A strand-borne phenylalanine lay among the hydrophobic side chains of this binding site, with proline-containing, charged loops around them. The target was a DUF3224 domain-containing protein from Streptomyces, and the binder was a nanobody.

Target sequence: MSRTATGVMKWEPWKPRPFAAQEEAMMLFHGQVVNHYSGDLTATSTQECLILGHRDGTSPFYGLERVVGELEGRTGSFVLEVKGVVRPGAAEATMTVVPGSGTAQLAGLEGEGTYKSDNVGPDGHSSFVLNYVLPTD

Starting nanobody: DVQLVESGGGVVQPGGSLRLSCVASGYYFSRLIMGWYRQAPGKEREKVAHIFDEDYIKYADSAKGRFTISRDESKNTVYLQMNSLRPEDTAAYYCRARDVLTAQVYWGQGTLVTVSS

All structures and effects on binding were computed with a model, and none was measured. Residues are numbered sequentially along each chain, not by an antibody scheme.

The first design combined Y28R in CDR1, F52L in CDR2 and T102A in CDR3. On the target, the original residues contacted Trp11, Gly121 and Pro122 (from Tyr28), Lys15, Pro18 and Phe29 (from Phe52), and Arg87 and Pro88 (from Thr102). The model expected binding to fall. No reliable pose emerged to explain the loss, and the starting nanobody remained the working design.

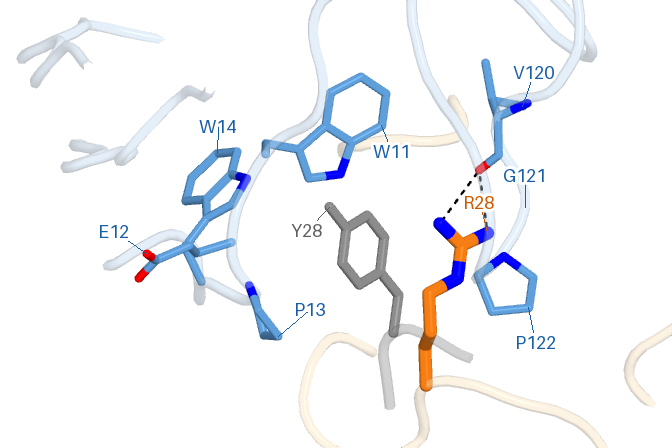
Y28R near target Trp11, Gly121 and Pro122, with the old side chain in gray, the new one in orange and target residues in blue. Only one of the repeated predictions is pictured each time, with dashes for its possible hydrogen bonds; the text follows the consensus of the predictions, so the two can differ.

The second design paired F52Y with L101F in CDR3. Phe52 lay against target Lys15, Pro18 and Phe29, while Leu101 touched target Trp14 and hydrogen-bonded through its backbone to Ser59. The predicted interface was likely better than that of the working design, and both mutations were kept. The old contacts survived, Tyr52 added a hydrogen bond to the target's Pro16 backbone, and Phe101 also packed against target Pro16, Phe29, Ile51, Ser59 and Val86. Either the new hydroxyl or the larger hydrophobic ring could have supplied the gain.

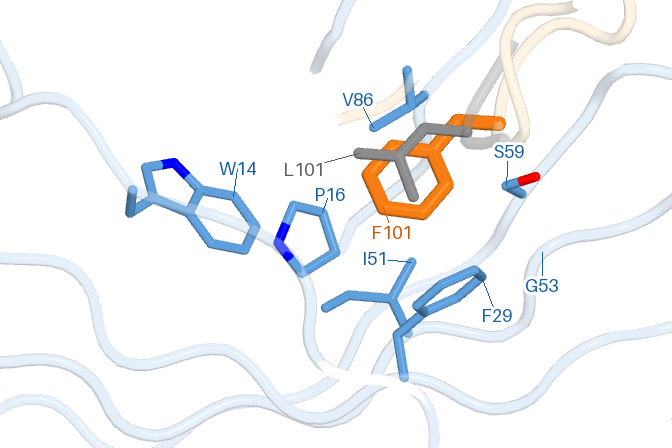
L101F among target Trp14, Pro16, Phe29, Ile51, Ser59 and Val86.

T102S removed a methyl group from the threonine resting on target Arg87 and Pro88. It was expected to weaken binding and was dropped. Serine only grazed these residues and Val86, suggesting that the methyl provided packing that a new hydrogen bond from the binder's Asp55 backbone to target Gln22 could not replace.

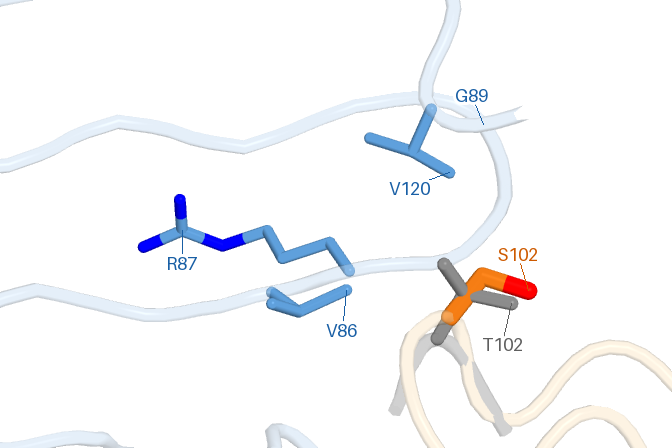
T102S near target Val86 and Arg87, with the old binder overlaid on the new pose.

D53L in CDR2 and R98L in CDR3 replaced an aspartate packed against target Pro18 and an arginine at the edge of target Glu24. The model expected binding to fall sharply, and the pair was rejected. The complex could not be placed with confidence, although losing either charge was a plausible cause.

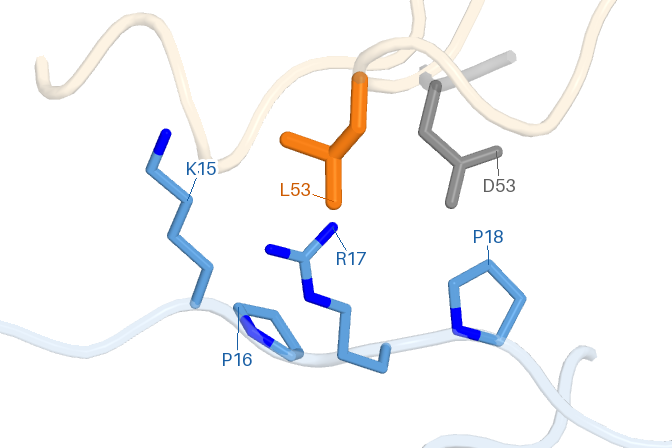
D53L beside target Lys15, Pro16, Arg17 and Pro18.

Y28L changed a CDR1 tyrosine that by then only brushed target Asn119. The predicted interface was likely about equal to that of the working design, which kept tyrosine. Leucine made no lasting contact, so the ring apparently contributed little in this background.

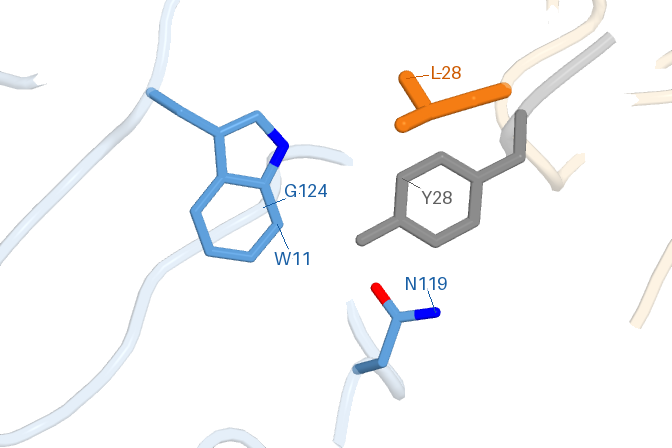
Y28L near target Trp11, Asn119 and Gly124.

V100L lengthened the CDR3 side chain lying on target Phe29. It was expected to weaken binding greatly and was discarded. No dependable pose was obtained, but the space against Phe29 may have been too tight for leucine.

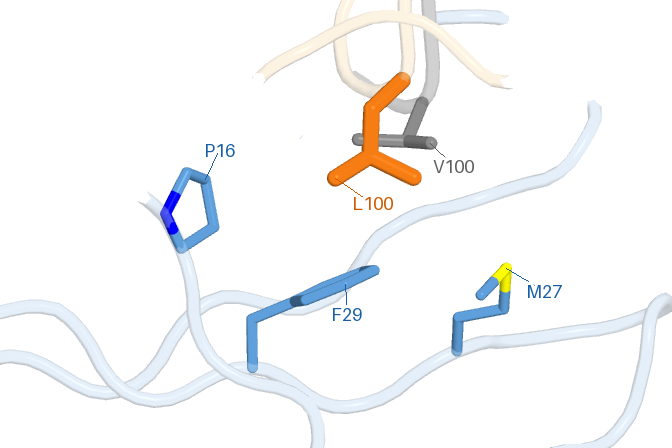
V100L with target Pro16, Met27 and Phe29.

Y52L removed the CDR2 ring that met target Lys15, Pro18 and Phe29, along with its hydrogen bond to Pro16. The model expected binding to fall, so tyrosine stayed. Leucine reached target Pro18, Gln22 and Phe29 but lost Lys15 and Pro16, and binder Ser30 lost hydrogen bonds to target Trp14 and Lys15. Tyrosine's reach probably helped to seat both CDR1 and CDR2.

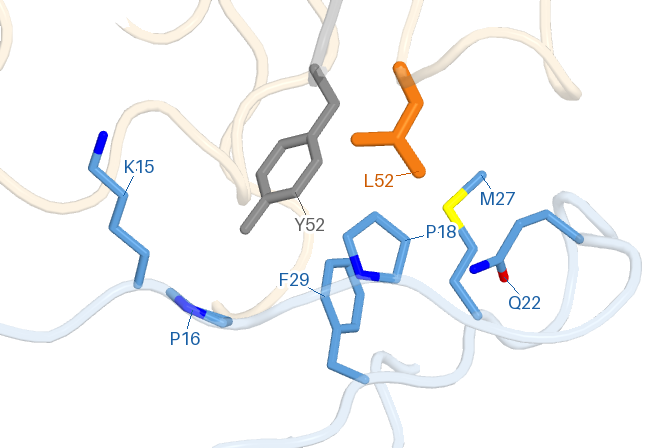
Y52L among target Lys15, Pro16, Pro18, Gln22 and Phe29.

The next design joined Y27F and R31N in CDR1 with Y52E. Tyr27 touched target Pro122, Arg31 lay on target Pro16, and Tyr52 held the contacts just described. The predicted interface was likely far worse than that of the working design, and none of the three was retained. The pose was uncertain. Placing a carboxylate against a largely nonpolar patch may have been costly, but its effect was not isolated.

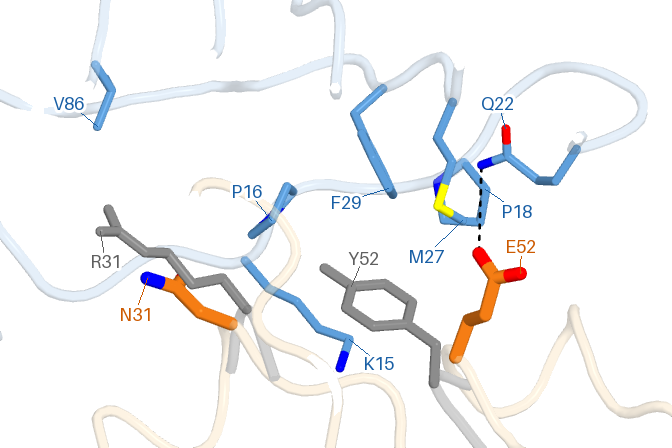
Y52E and R31N near target Lys15, Pro16, Pro18 and Phe29.

R31I exchanged the CDR1 arginine on target Pro16 for a branched hydrocarbon. It was expected to improve binding and entered the working design. Ile31 kept the proline contact, while binder Ile33 and His50 gained contacts with target Glu24, and binder Tyr56 traded target Gln22 for Ala21. A compact nonpolar group probably suited the proline ring better than a flexible cation.

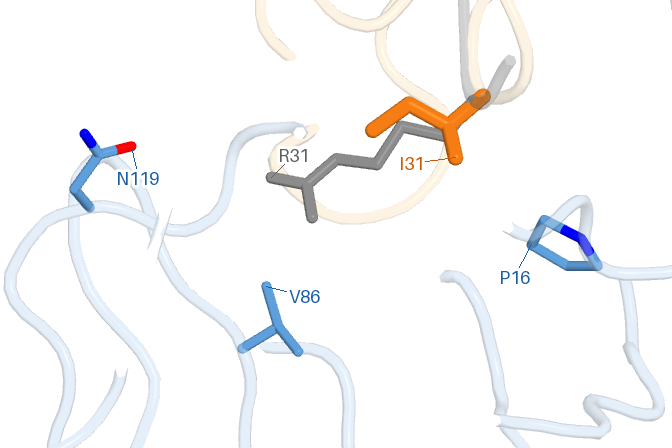
R31I with target Pro16, Val86 and Asn119.

F101Q and A103T both altered CDR3. Phe101 covered target Pro16, Phe29, Ile51, Ser59 and Val86, whereas Ala103 only skimmed target His54, Arg55 and Gly57. The model expected binding to fall steeply, and neither was kept. In a shifted pose, Gln101 met target Trp14 and Pro16, and Thr103 met target Gly57 and Val86. Each hydrogen-bonded to the target backbone, apparently too little to offset the lost hydrophobic packing.

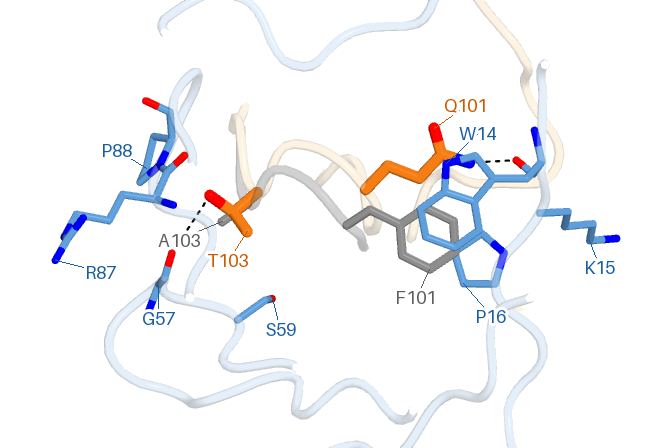
F101Q and A103T near target Trp14, Pro16 and Gly57, with the old binder overlaid on the new pose.

Y27H and S30G in CDR1 were combined with H50N in CDR2. Tyr27 scarcely reached target Pro122, Ser30 hydrogen-bonded to target Trp14 and Lys15, and His50 to target Glu24. The predicted interface was likely better than that of the working design, and all three were carried forward. His27 had no stable contact, Gly30 retained only the backbone bond to Lys15, and Asn50 preserved the bond to Glu24. These contacts did not explain the gain.

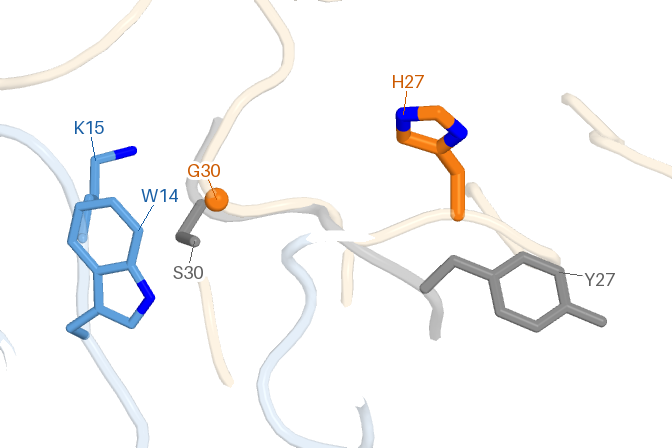
S30G and Y27H beside target Trp14 and Lys15.

D53K reversed the charge of the CDR2 residue against target Pro18. It was expected to weaken binding severely and was rejected. Without a trustworthy pose, repulsion from nearby target Lys15 remained only a possible explanation.

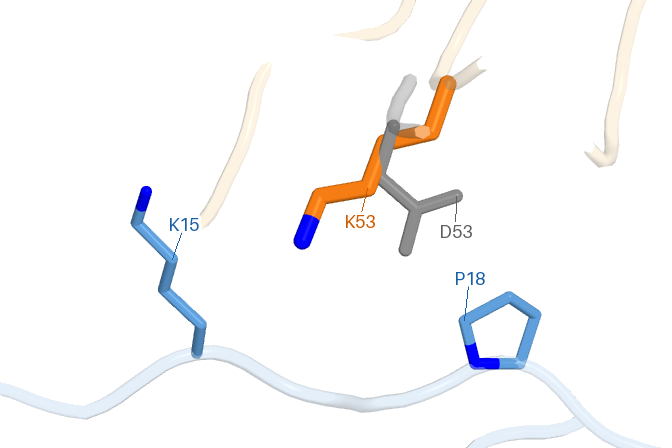
D53K near target Lys15 and Pro18.

D53N replaced the same aspartate, still on target Pro18, with a neutral residue of similar shape. The model expected binding to fall sharply, and aspartate was retained. Asn53 hardly reached Pro18, and binder Ile33 and Asn50 lost target Glu24. Together with the lysine and leucine designs, this suggested that the negative charge itself mattered.

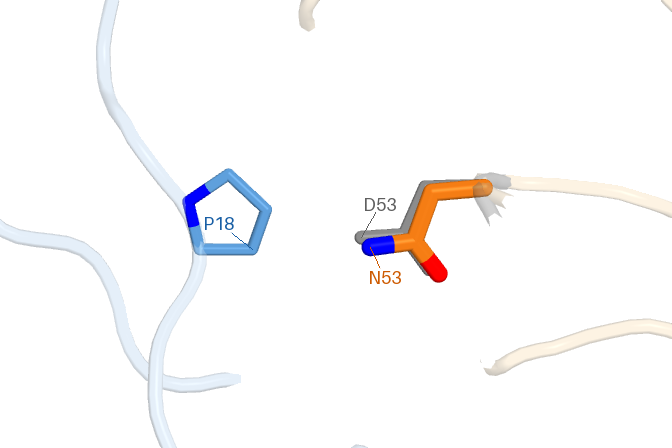
D53N at target Pro18, with the old binder overlaid on the new pose.

R96F replaced a CDR3 arginine that formed a salt bridge with target Glu24. The predicted interface was likely much worse than that of the working design, which stood unchanged. Phe96 found no steady partner, and binder Ile33 and Tyr56 also lost contacts with Glu24. The salt bridge probably held this target loop against the nanobody.

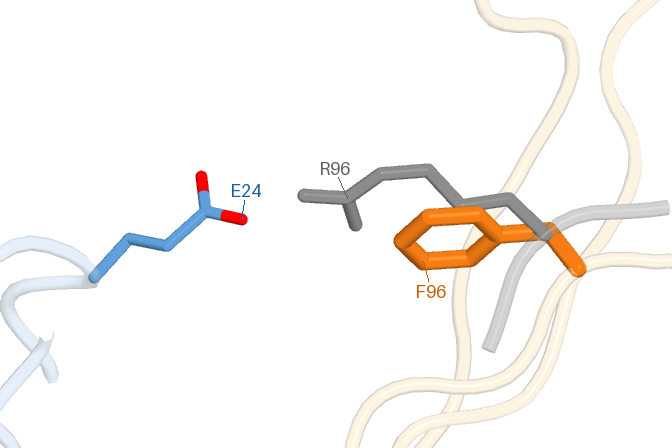
R96F beside target Glu24.

Y56N in CDR2 was paired with Q104R in CDR3. Tyr56 lay against target Ala21, Glu24 and Met27 and hydrogen-bonded to the Glu24 backbone, while Gln104 rested on target Pro88. The pair was expected to weaken binding greatly and was set aside. Asn56 touched target Pro18 instead, Arg104 only grazed Pro88, and binder Ile33 and Asn50 lost Glu24. A looser hold on that loop was a likely factor, though either mutation could have contributed.

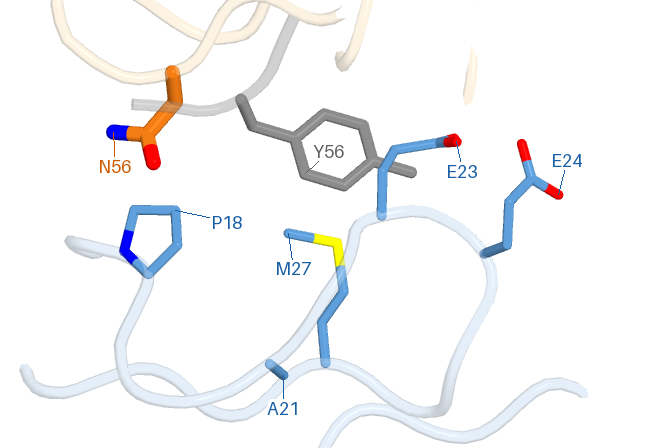
Y56N with target Pro18, Ala21, Glu24 and Met27.

Another design combined I31Y in CDR1 with F101V and T102V in CDR3. The old residues contacted, respectively, target Pro16, the patch around Phe29 and Ile51, and Arg87 with Pro88. The model expected binding to fall steeply, and the set was dropped. The pose moved, leaving Tyr31 on target Pro16 and Pro122, Val101 with only its backbone bond to target Ser59, and Val102 on Pro88 alone. Val101 was probably too short to cover the patch, although the three effects could not be separated.

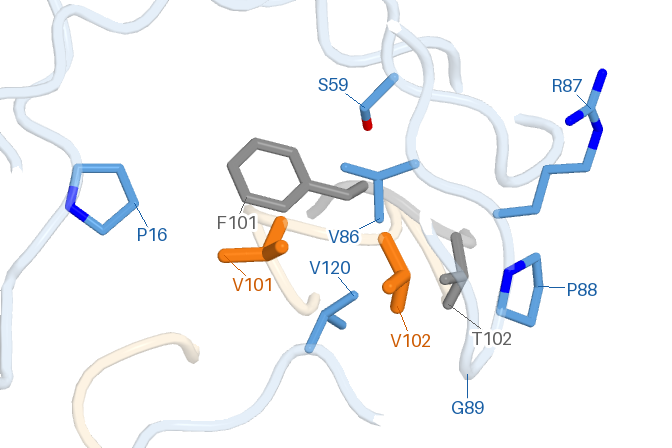
F101V and T102V near target Pro16, Ser59, Val86, Arg87 and Pro88.

The best design overall carried Y27H, S30G, R31I, H50N, F52Y and L101F. Its interface was modelled with confidence, and its predicted binding was far better than that of the starting nanobody.

Final nanobody: DVQLVESGGGVVQPGGSLRLSCVASGHYFGILIMGWYRQAPGKEREKVANIYDEDYIKYADSAKGRFTISRDESKNTVYLQMNSLRPEDTAAYYCRARDVFTAQVYWGQGTLVTVSS

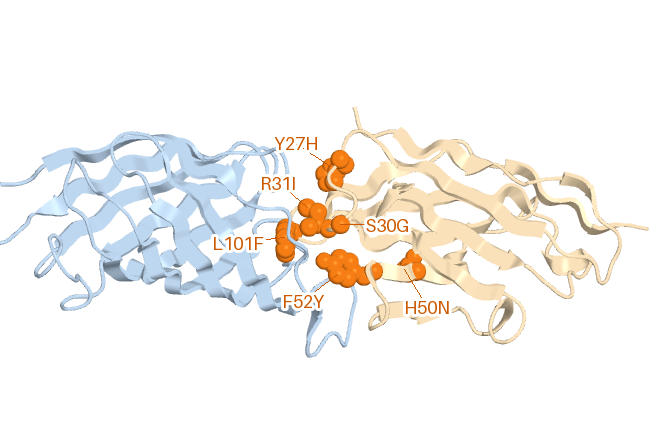
The whole final complex, with the target in pale blue, the binder in pale orange and side chains that differ from the start as orange spheres.

Against the target's hydrophobic surface, the predictions favored phenylalanine at binder position 101 to span Pro16, Phe29, Ile51 and Val86, and tyrosine at 52 to pack against Pro18 and Phe29 while bonding to the Pro16 backbone. Around these rings they favored compact, branched binder residues: Ile31 on target Pro16, Val100 on Phe29, and Thr102 on Arg87 and Pro88. Target Glu24 served as a polar anchor, met by binder Arg96, Arg98, Asn50 and Tyr56, and aspartate was preferred at binder position 53. Binder positions 27 and 30 tolerated substitution, as did 28 when it made little contact. The predictions argued against replacing the rings at 52 or 101 with smaller side chains, lengthening Val100, trimming Thr102, removing the charge of Asp53 or Arg96, and loosening the contacts around target Glu24.